# Minibinder mutations against an Abiotrophia PTS sorbose subfamily IIB component

A methionine, with its long, flexible, nonpolar side chain, sits on a helix in the target site, near loops bearing histidine, glutamine and aspartate. The target is the PTS system sorbose subfamily IIB component from Abiotrophia, and the starting design was a 69-residue minibinder that faced it with two helices and an N-terminal loop. All structures and outcomes here are model predictions, and none was checked by experiment.

Target sequence: MPTIEMARVDNRLIHGQISVRWCSKLEINTIIVINDALAQNKVQQGLLDMAVPDDYPTRYYSLQGAIDKLPNLSSDKKILLIFENIRDLQSIVAAGIKIPYINIGNLDMSPGKRHIAASTSLSQEEMDWLTSQAQSGTKVEVRRIPSEDATYEF

Starting binder sequence: QLDFPEARGMSPEEKERYIRELEKLVRDTAERIKEEFKAEGDDAEELIKTAEERERALIAAIREAVRAA

This is the structural model for those sequences.
């Protein structure tokens, strides 16, 4: 059983130095991007790989692939999970994967959402779900990089 | 290991046009990534060099895989 250190939700997925700073802070040795469309698109995976140093091996799983594979990964893996949106994260949590820390990065404004921090917009449904995770003991916050303060705490 | 099943049956001219479309996507993405490294305010020279190396490698892999399809 590996250690999942954090799940980050960011519409840009992997982002260069932000990913490096989180991986360094949390002593990550494996990045896993969980996204159905991306899991089937090797060109787009190559595009994302341009943003990640060689130090942090990156894997690309579908939602179902993550549900099947995560429990069986080696116990020496320390994993950063990356999601494009909260809905995909919700699917993984609903499948019984335990996530001790949810970090919210850039989530663009769209109809039905409101700004809760400068680069983070959430619907009321998303706010309620994140709050319920925090009430269950999960660390949940909006935070760009480890050296900056959280801009919102749930 | 890239695979382009959508390129099977394309003429050589159609394959070259498809390669140019994919190369443009790769180059545009690499430029965006390099701008983001610069905007983070850190010395990003090594990250930019790595991104450029990966850009070239991805373009080469695309050309090979599409032509071979």
């Amino acid at each position: 059983m590996p250690t999942i250190e954090m799940a980050r939700v960011d519409n840009r997925l992997i982002h260069g130095q932000i990913s490096v700073r989180w991986c360094s802070k949390l002593e990550i040795n494996t990045i896993i991007v969980i996204n159905d469309a991306l899991a089937q698109n090797k060109v787009q995976q190559g595009l994302l790989d341009m943003a990640v140093p060689d130090d942090y091996p990156t894997r690309y799983y579908s939602l179902q692939g993550a549900i099947d594979k995560l429990p069986n990964l080696s116990s020496d893996k320390k994993i950063l999970l990356i999601f494009e949106n909260i809905r995909d994260l919700q699917s993984i949590v609903a499948a019984g994967i335990k996530i001790p820390y949810i970090n919210i990065g850039n989530l663009d404004m769209s109809p039905g959402k409101r700004h809760i921090a400068a680069s983070t917009s959430l619907s009321q449904e998303e706010m309620d779900w994140l709050t319920s995770q925090a009430q269950s003991g999960t660390k949940v916050e909006v935070r760009r990089i480890p050296s900056e303060d959280a801009t919102y705490e749930f | 290991q890239l695979d382009f099943p959508e390129a099977r049956g394309m003429s050589p001219e159609e394959k070259e046009r498809y390669i140019r479309e994919l190369e443009k996507l790769v180059r545009d993405t690499a430029e965006r990534i390099k701008e983001e490294f610069k905007a983070e305010g850190d010395d990003a020279e090594e990250l930019i060099k790595t991104a450029e190396e990966r850009e070239r490698a991805l373009i080469a892999a695309i050309r090979e895989a599409v032509r071979a399809a």

Each variant was built on the best design so far and compared with it. Residues belong to the binder unless identified as the target's.

## A30V and L47D

Ala30 in helix 1 packed against target Met50, while Leu47 in helix 2 grazed target Gln17 and Pro53. The pair was a predicted loss for binding. No reliable pose emerged; valine may have crowded the methionine, or aspartate may have been ill-suited beside the proline.

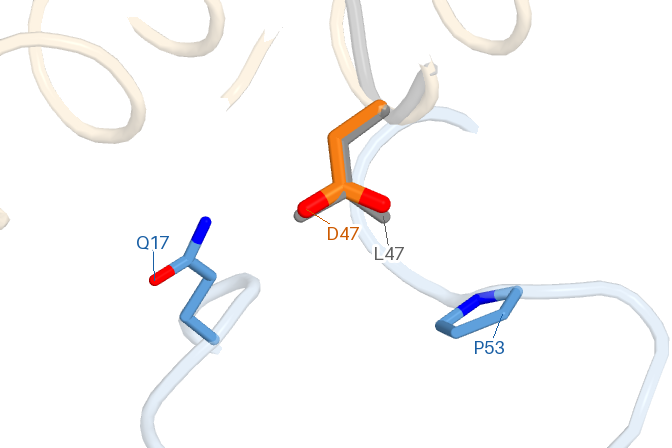
L47D near target Gln17 and Pro53, with the variant laid onto the earlier design's pose (old side chain gray, new one orange, target residues blue). Throughout, dashed lines are the polar contacts of just the one model drawn; some don't hold up in repeat predictions, and the text doesn't count them.

## L2F and E36G

Leu2 in the loop rested on target Lys42, and Glu36 in helix 1 packed against and hydrogen-bonded to target His15. The variant was likely on par with the best design so far and was not kept. Phe2 held the lysine contact, Gly36 had no steady partner, and Glu55 gained packing on target Met50. The histidine bond therefore seemed dispensable in this combination.

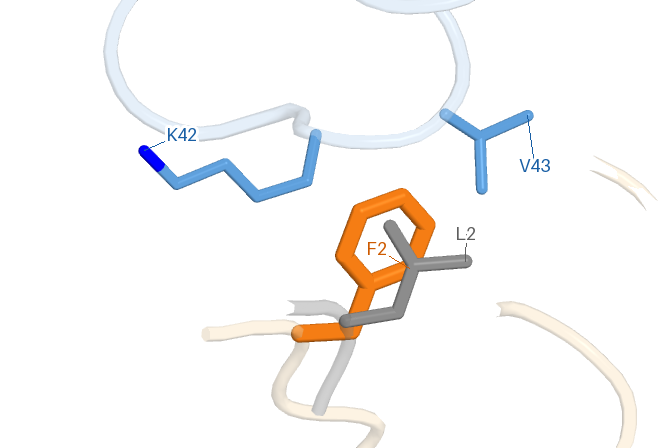
L2F with target Lys42 and Val43.

## E55D and L58E

In helix 2, Glu55 brushed target Met50 and Leu58 lay against target Gly46. With these mutations, binding was likely to be much poorer. The model could not place the binder with confidence. Glycine leaves room for close nonpolar packing, so burying a charge there was a plausible cost.

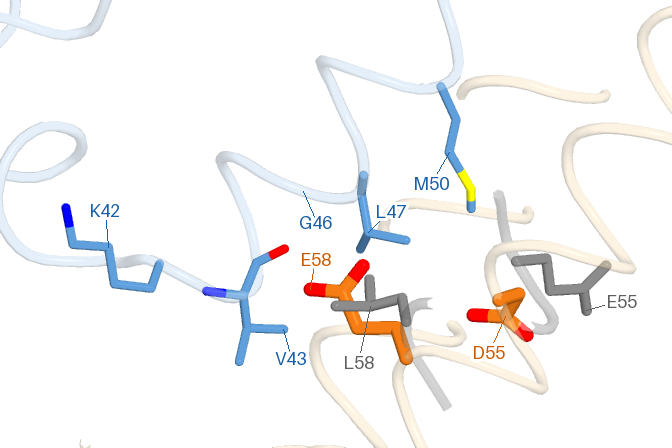
L58E and E55D with target Val43, Gly46, Leu47 and Met50.

## A30T and T50D

Ala30 contacted target Met50, whereas Thr50 in helix 2 had no steady partner. Together, the mutations impaired predicted binding and left the pose uncertain. Threonine branches near the backbone, like valine, and may have fitted poorly; aspartate may also have been repelled by target Asp49 and Asp54.

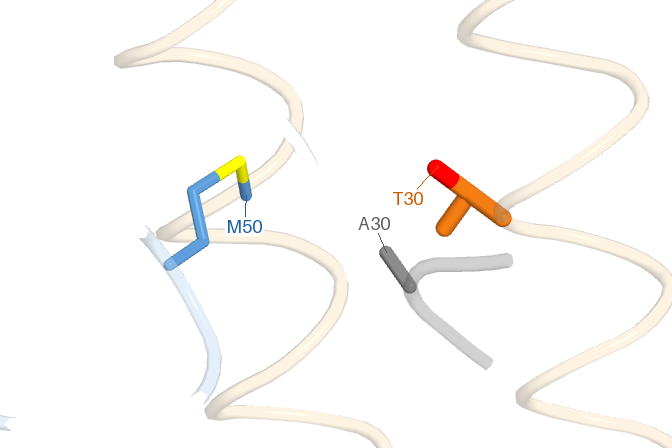
A30T with target Met50.

## I33V and L47A

Ile33 in helix 1 packed on target Met50 and Ala51, and Leu47 lightly touched target Gln17 and Pro53. The variant was predicted to be an equally effective binder and was not adopted. Val33 retained both partners, while Ala47 had no steady contact and Ala30 lost its packing on the methionine. Modest trimming appeared tolerable here.

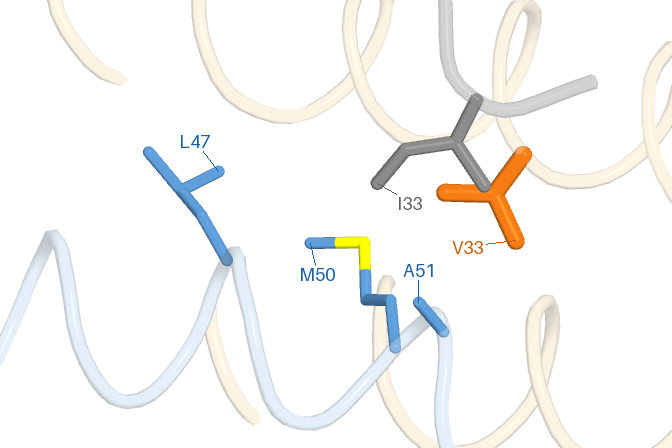
I33V with target Leu47, Met50 and Ala51.

## L58M and I62R

In helix 2, Leu58 covered target Gly46 and Ile62 met target Val43. This variant was modelled as a far worse binder than the best design so far. It had no dependable pose. Arginine brought charge to a nonpolar contact, a possible cause, although the methionine was not tested alone.

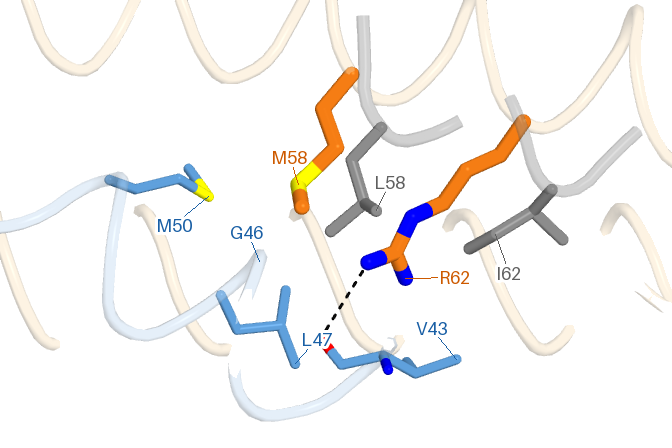
L58M and I62R with target Val43, Gly46, Leu47 and Met50.

## V26I and R54A

Val26 in helix 1 packed on target Leu47. Arg54 in helix 2 lay against target Asp49 and Met50, hydrogen-bonded to the backbone of target Asp49 and Val52, and formed a salt bridge with target Asp54. The pair was a computed loss for binding. The pose was unresolved, but alanine could supply none of arginine's polar bonds, and the larger isoleucine may have added strain.

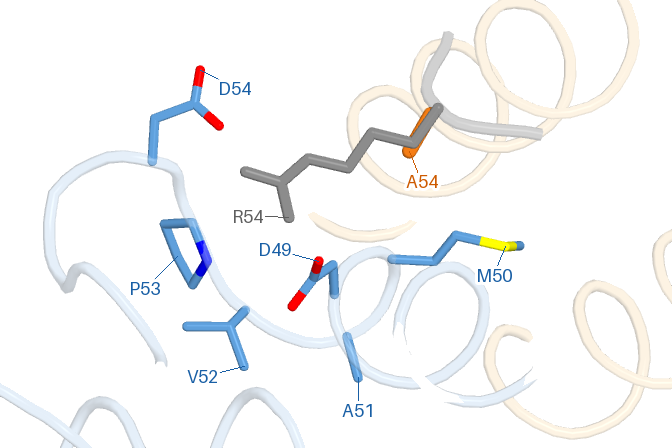
R54A with target Asp49, Met50, Val52 and Asp54.

## Q1S and E53H

Gln1 in the loop skimmed target Lys42, and Glu53 in helix 2 had no steady target contact. The variant was likely a far better binder and became the best design so far. Neither new residue engaged the target steadily. Elsewhere, backbone hydrogen bonds appeared between Phe37 and target Gln17 and between Glu40 and target Arg21, and Ala51 packed on target Met50. The binder may have seated differently, but the contacts did not explain how either mutation contributed.

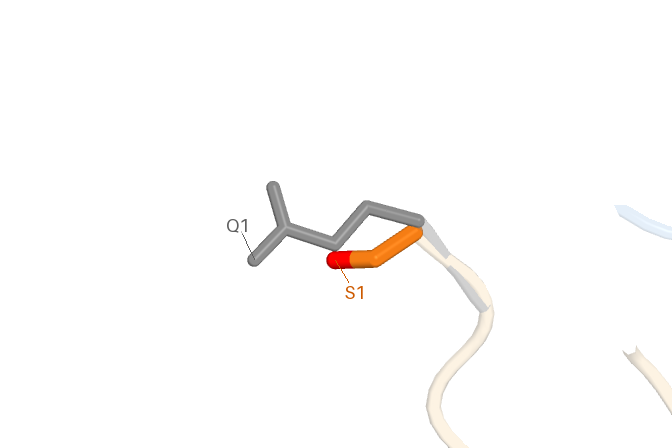
Q1S, with no target residue close enough to be drawn.

## V26M and E55F

Val26 now packed on target Leu47 and Met50, and Glu55 also rested on that methionine. With both replaced, binding was expected to be much poorer. No trustworthy pose was found. The larger side chains may have overfilled the space around the methionine.

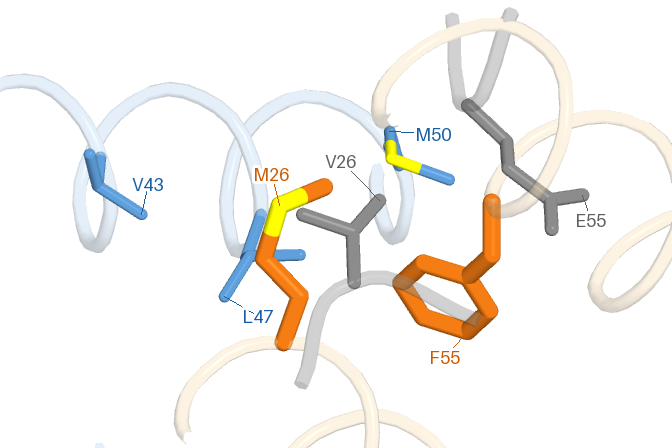
V26M and E55F with target Val43, Leu47 and Met50.

## R32K and F37L

In helix 1, Arg32 grazed target His15, while Phe37 packed on target Gly16, Gln17 and Ala51 and made a backbone hydrogen bond to the glutamine. These mutations greatly impaired predicted binding. Lys32 had no steady contact, and Leu37 kept only packing on target Gln17. Glu36 and Glu40 also lost hydrogen bonds to target Gly16, Gln17 and Arg21, suggesting that the phenyl ring had helped position this stretch.

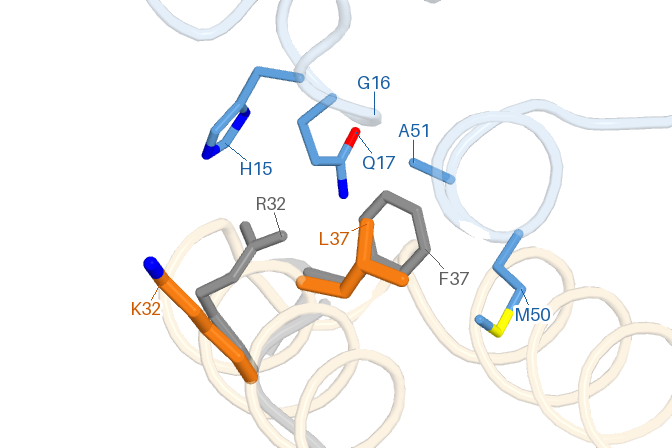
F37L and R32K with target His15, Gly16, Gln17 and Ala51.

## L47H and T50H

Leu47 packed on target Gln17 and Pro53, and Thr50 only brushed target Val52, Pro53 and Asp54. The variant was a stronger binder in the model and became the best design so far. His47 packed on target Val20 and Pro53. His50 lay against target Val52 and Pro53 and hydrogen-bonded to the backbone of target Asp49 and Val52. A ring able to both pack and donate hydrogen bonds plausibly suited this loop, offsetting the loss of Phe37's packing on target Ala51 and of bonds from Phe37 and Glu40 to target Gln17.

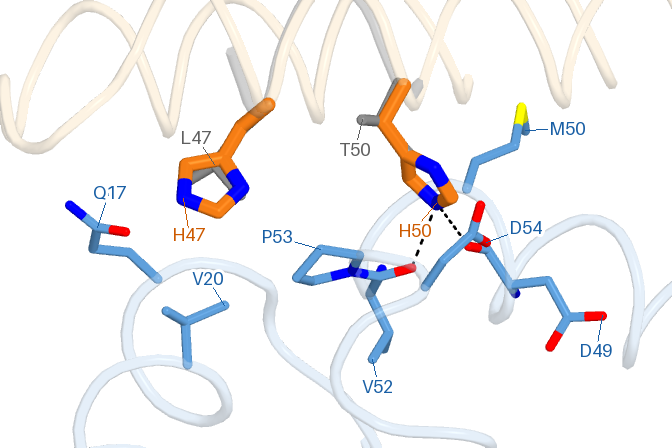
T50H and L47H with target Val20, Asp49, Val52 and Pro53.

## L2E and E55I

Leu2 leaned on target Lys42, and Glu55 by now made only glancing contact with target Met50. This variant was predicted to be a much worse binder than the best design so far. Its placement was uncertain, leaving the cause open. Glutamate may have been a poor substitute for the packing that leucine and phenylalanine both provided, but every variant that altered Glu55 also fared badly.

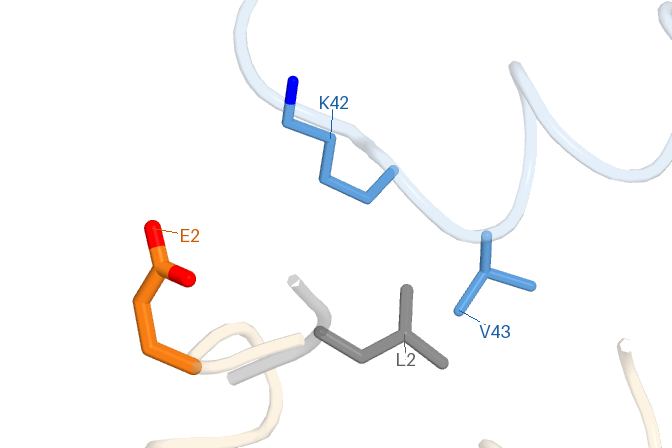
L2E near target Lys42 and Val43, with the variant laid onto the earlier design's pose.

## E40D and H47L

Glu40 in helix 1 packed on target Gln17 and formed salt bridges with target Arg21 and Arg144; His47 contacted target Val20 and Pro53. The pair was a predicted gain for binding and was carried forward.

Asp40 packed on target Gly16 and Gln17, hydrogen-bonded to the glutamine's backbone, made a backbone hydrogen bond with target Arg21 and kept the salt bridge to target Arg144. The restored Leu47 returned to target Gln17 and Pro53. Phe37 traded packing on target Gln17 for a backbone bond to it and regained target Ala51, while Glu55 packed on target Met50 again. The shorter acid may have allowed a closer fit, though the reversion could share the credit.

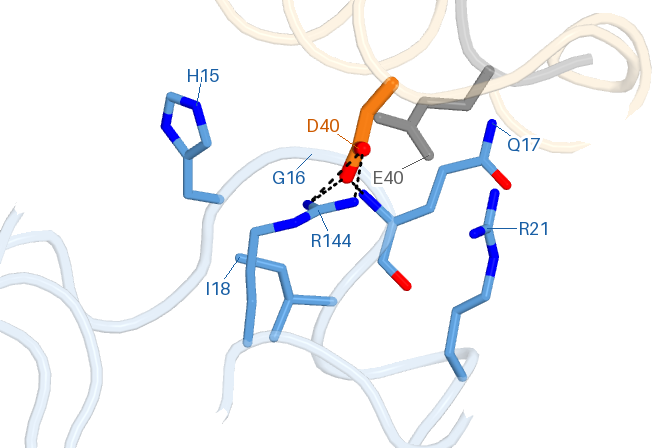
E40D with target Gly16, Gln17, Arg21 and Arg144.

## E36K and L47F

Glu36 packed against and hydrogen-bonded to target His15, and Leu47 sat on target Gln17 and Pro53. The variant was likely a far poorer binder than the best design so far. Lys36 only grazed the histidine, and Phe47 added target Val20 to leucine's partners. Thr29 lost target Met50, and Phe37 lost its packing on target Gly16 and its bond to target Gln17. Since the histidine bond had earlier seemed dispensable, the added charge or bulk may have displaced helix 1.

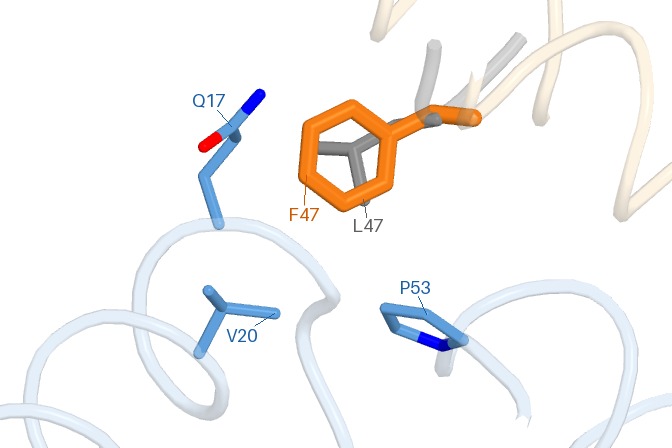
L47F with target Gln17, Val20 and Pro53.

## A30V and F37Y

Ala30 contacted target Met50; Phe37 packed on target Gly16 and Ala51 and made a backbone bond to target Gln17. With these mutations, binding was likely to be much poorer. Val30 kept the methionine contact, while Tyr37 packed on target Gln17 and hydrogen-bonded to the backbone of target Met50 and Ala51. Leu58 gained the methionine, but Val26 and Thr29 lost it, and Ile33 lost target Ala51. The extra bulk may have pushed helix 1 outward.

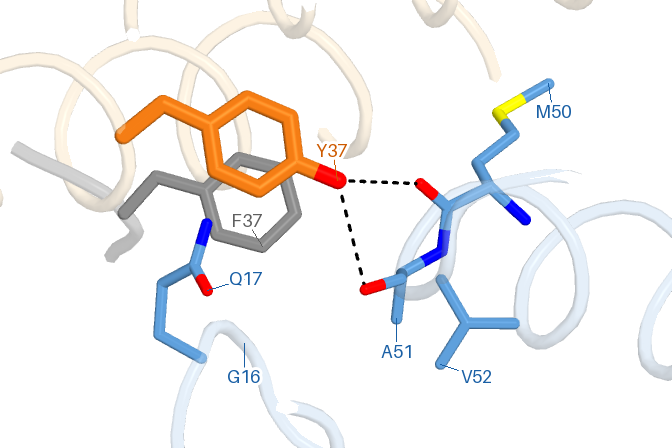
F37Y with target Gly16, Gln17, Met50 and Ala51.

## A30K and E36V

Ala30 lay against target Met50, and Glu36 was hydrogen-bonded to target His15. The mutations severely impaired modelled binding. Lys30 still packed on the methionine, while Val36 skimmed target His15 and Gly16. Phe37 gained packing on target Gln17 and Asp42 a salt bridge to target Arg21, but Asp40 lost its links to target Gly16, Arg21 and Arg144. Every larger residue at position 30 accompanied a loss, suggesting limited room, although none was tried alone.

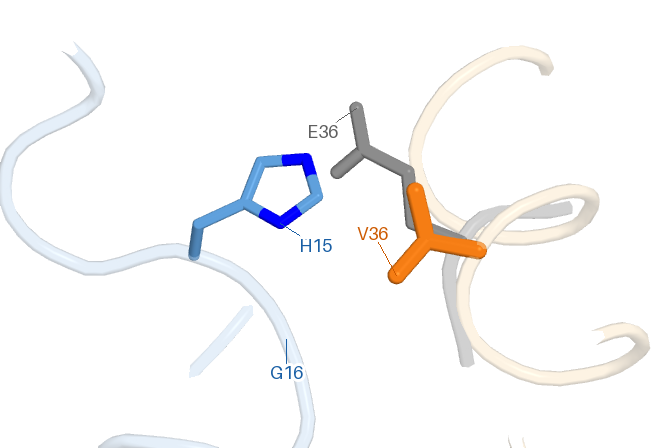
E36V with target His15 and Gly16.

## F37Y and D40L

Phe37 packed on target Gly16 and Ala51, while Asp40 engaged target Gly16, Gln17, Arg21 and Arg144. The variant was computed to be a much weaker binder. Tyr37 packed on target Gly16, Gln17 and Ala51 and bonded to the alanine's backbone, but Leu40 kept only packing on the glutamine. Leu47 lost target Gln17, and Ala51 and Glu55 lost target Met50. Tyrosine's new bond apparently could not compensate for the missing acid, and its hydroxyl may itself have disturbed the fit.

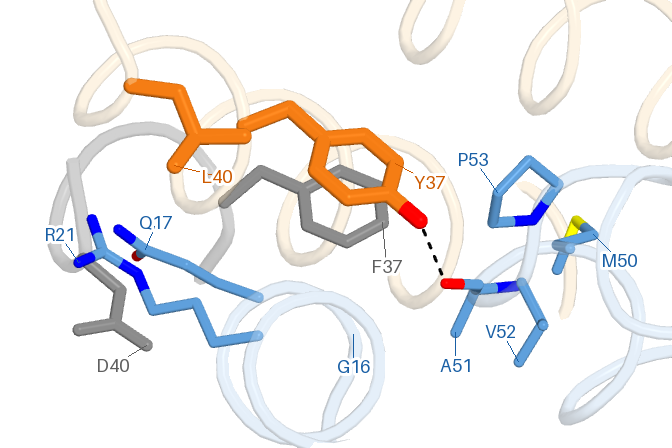
F37Y and D40L with target Gly16, Gln17, Arg21 and Ala51.

## D40N and A51M

Asp40 held its hydrogen bonds and its salt bridge to target Arg144, and Ala51 in helix 2 packed on target Met50. This variant was predicted to be a far worse binder than the best design so far. Met51 retained the contact, but Asn40 only brushed target His15, Gln17, Arg21 and Arg144. Phe37 and His50 lost their bonds to target Gln17 and Asp49, respectively. Asparagine resembles aspartate in shape, which pointed to the lost charge, though crowding by methionine remained possible.

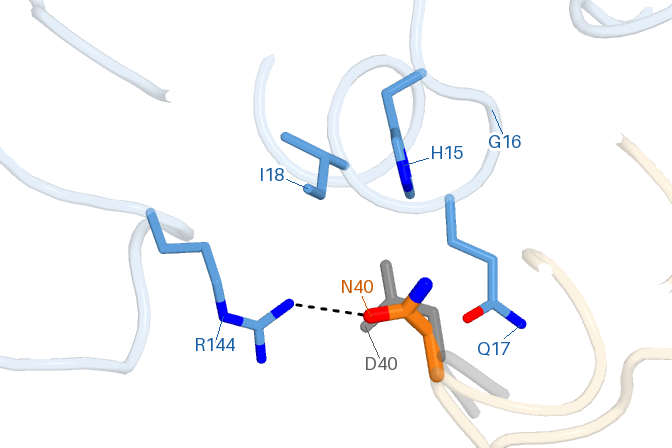
D40N with target His15, Gly16, Gln17 and Arg144.

## The resulting design and what the site favors

The overall best design carried Q1S, E40D, T50H and E53H, with Leu47 restored. It was predicted to bind far better than the starting design, with a confidently modelled interface.

Final binder sequence: SLDFPEARGMSPEEKERYIRELEKLVRDTAERIKEEFKADGDDAEELIKHAEHRERALIAAIREAVRAA

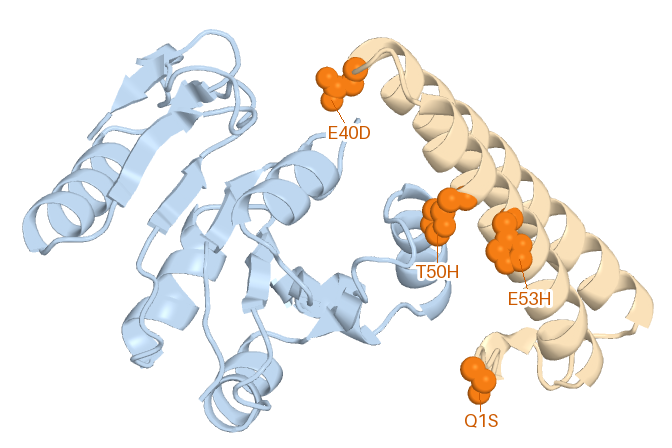
The whole final complex, with the target pale blue, the binder pale orange and side chains that differ from the start as orange spheres.

The predictions favored close, largely nonpolar packing along the target helix from Lys42 to Ala51. Binder Val26, Thr29, Ala30, Ile33, Ala51 and Glu55 surrounded target Met50, while Leu2, Phe4, Leu25 and Leu58 extended the contact. Phenylalanine at position 2 and valine at 33 appeared tolerable.

Along the target's loops, the predictions favored phenylalanine at binder position 37 and an acid at 40, aspartate in the best design, facing target Arg21 and Arg144. They also favored Leu47 and His50 against target Pro53, with His50 bonding to the nearby backbone, and Arg54 paired with target Asp49 and Asp54. Ser1 and His53 accompanied a large predicted gain without steady contacts of their own.

Because mutations came in pairs, preferences at single positions remained inferences. The predictions argued against enlarging binder positions 26, 30 or 51, replacing Phe37 or Glu55, removing the charge at 40 or 54, and putting charges at the nonpolar positions 2, 58 or 62.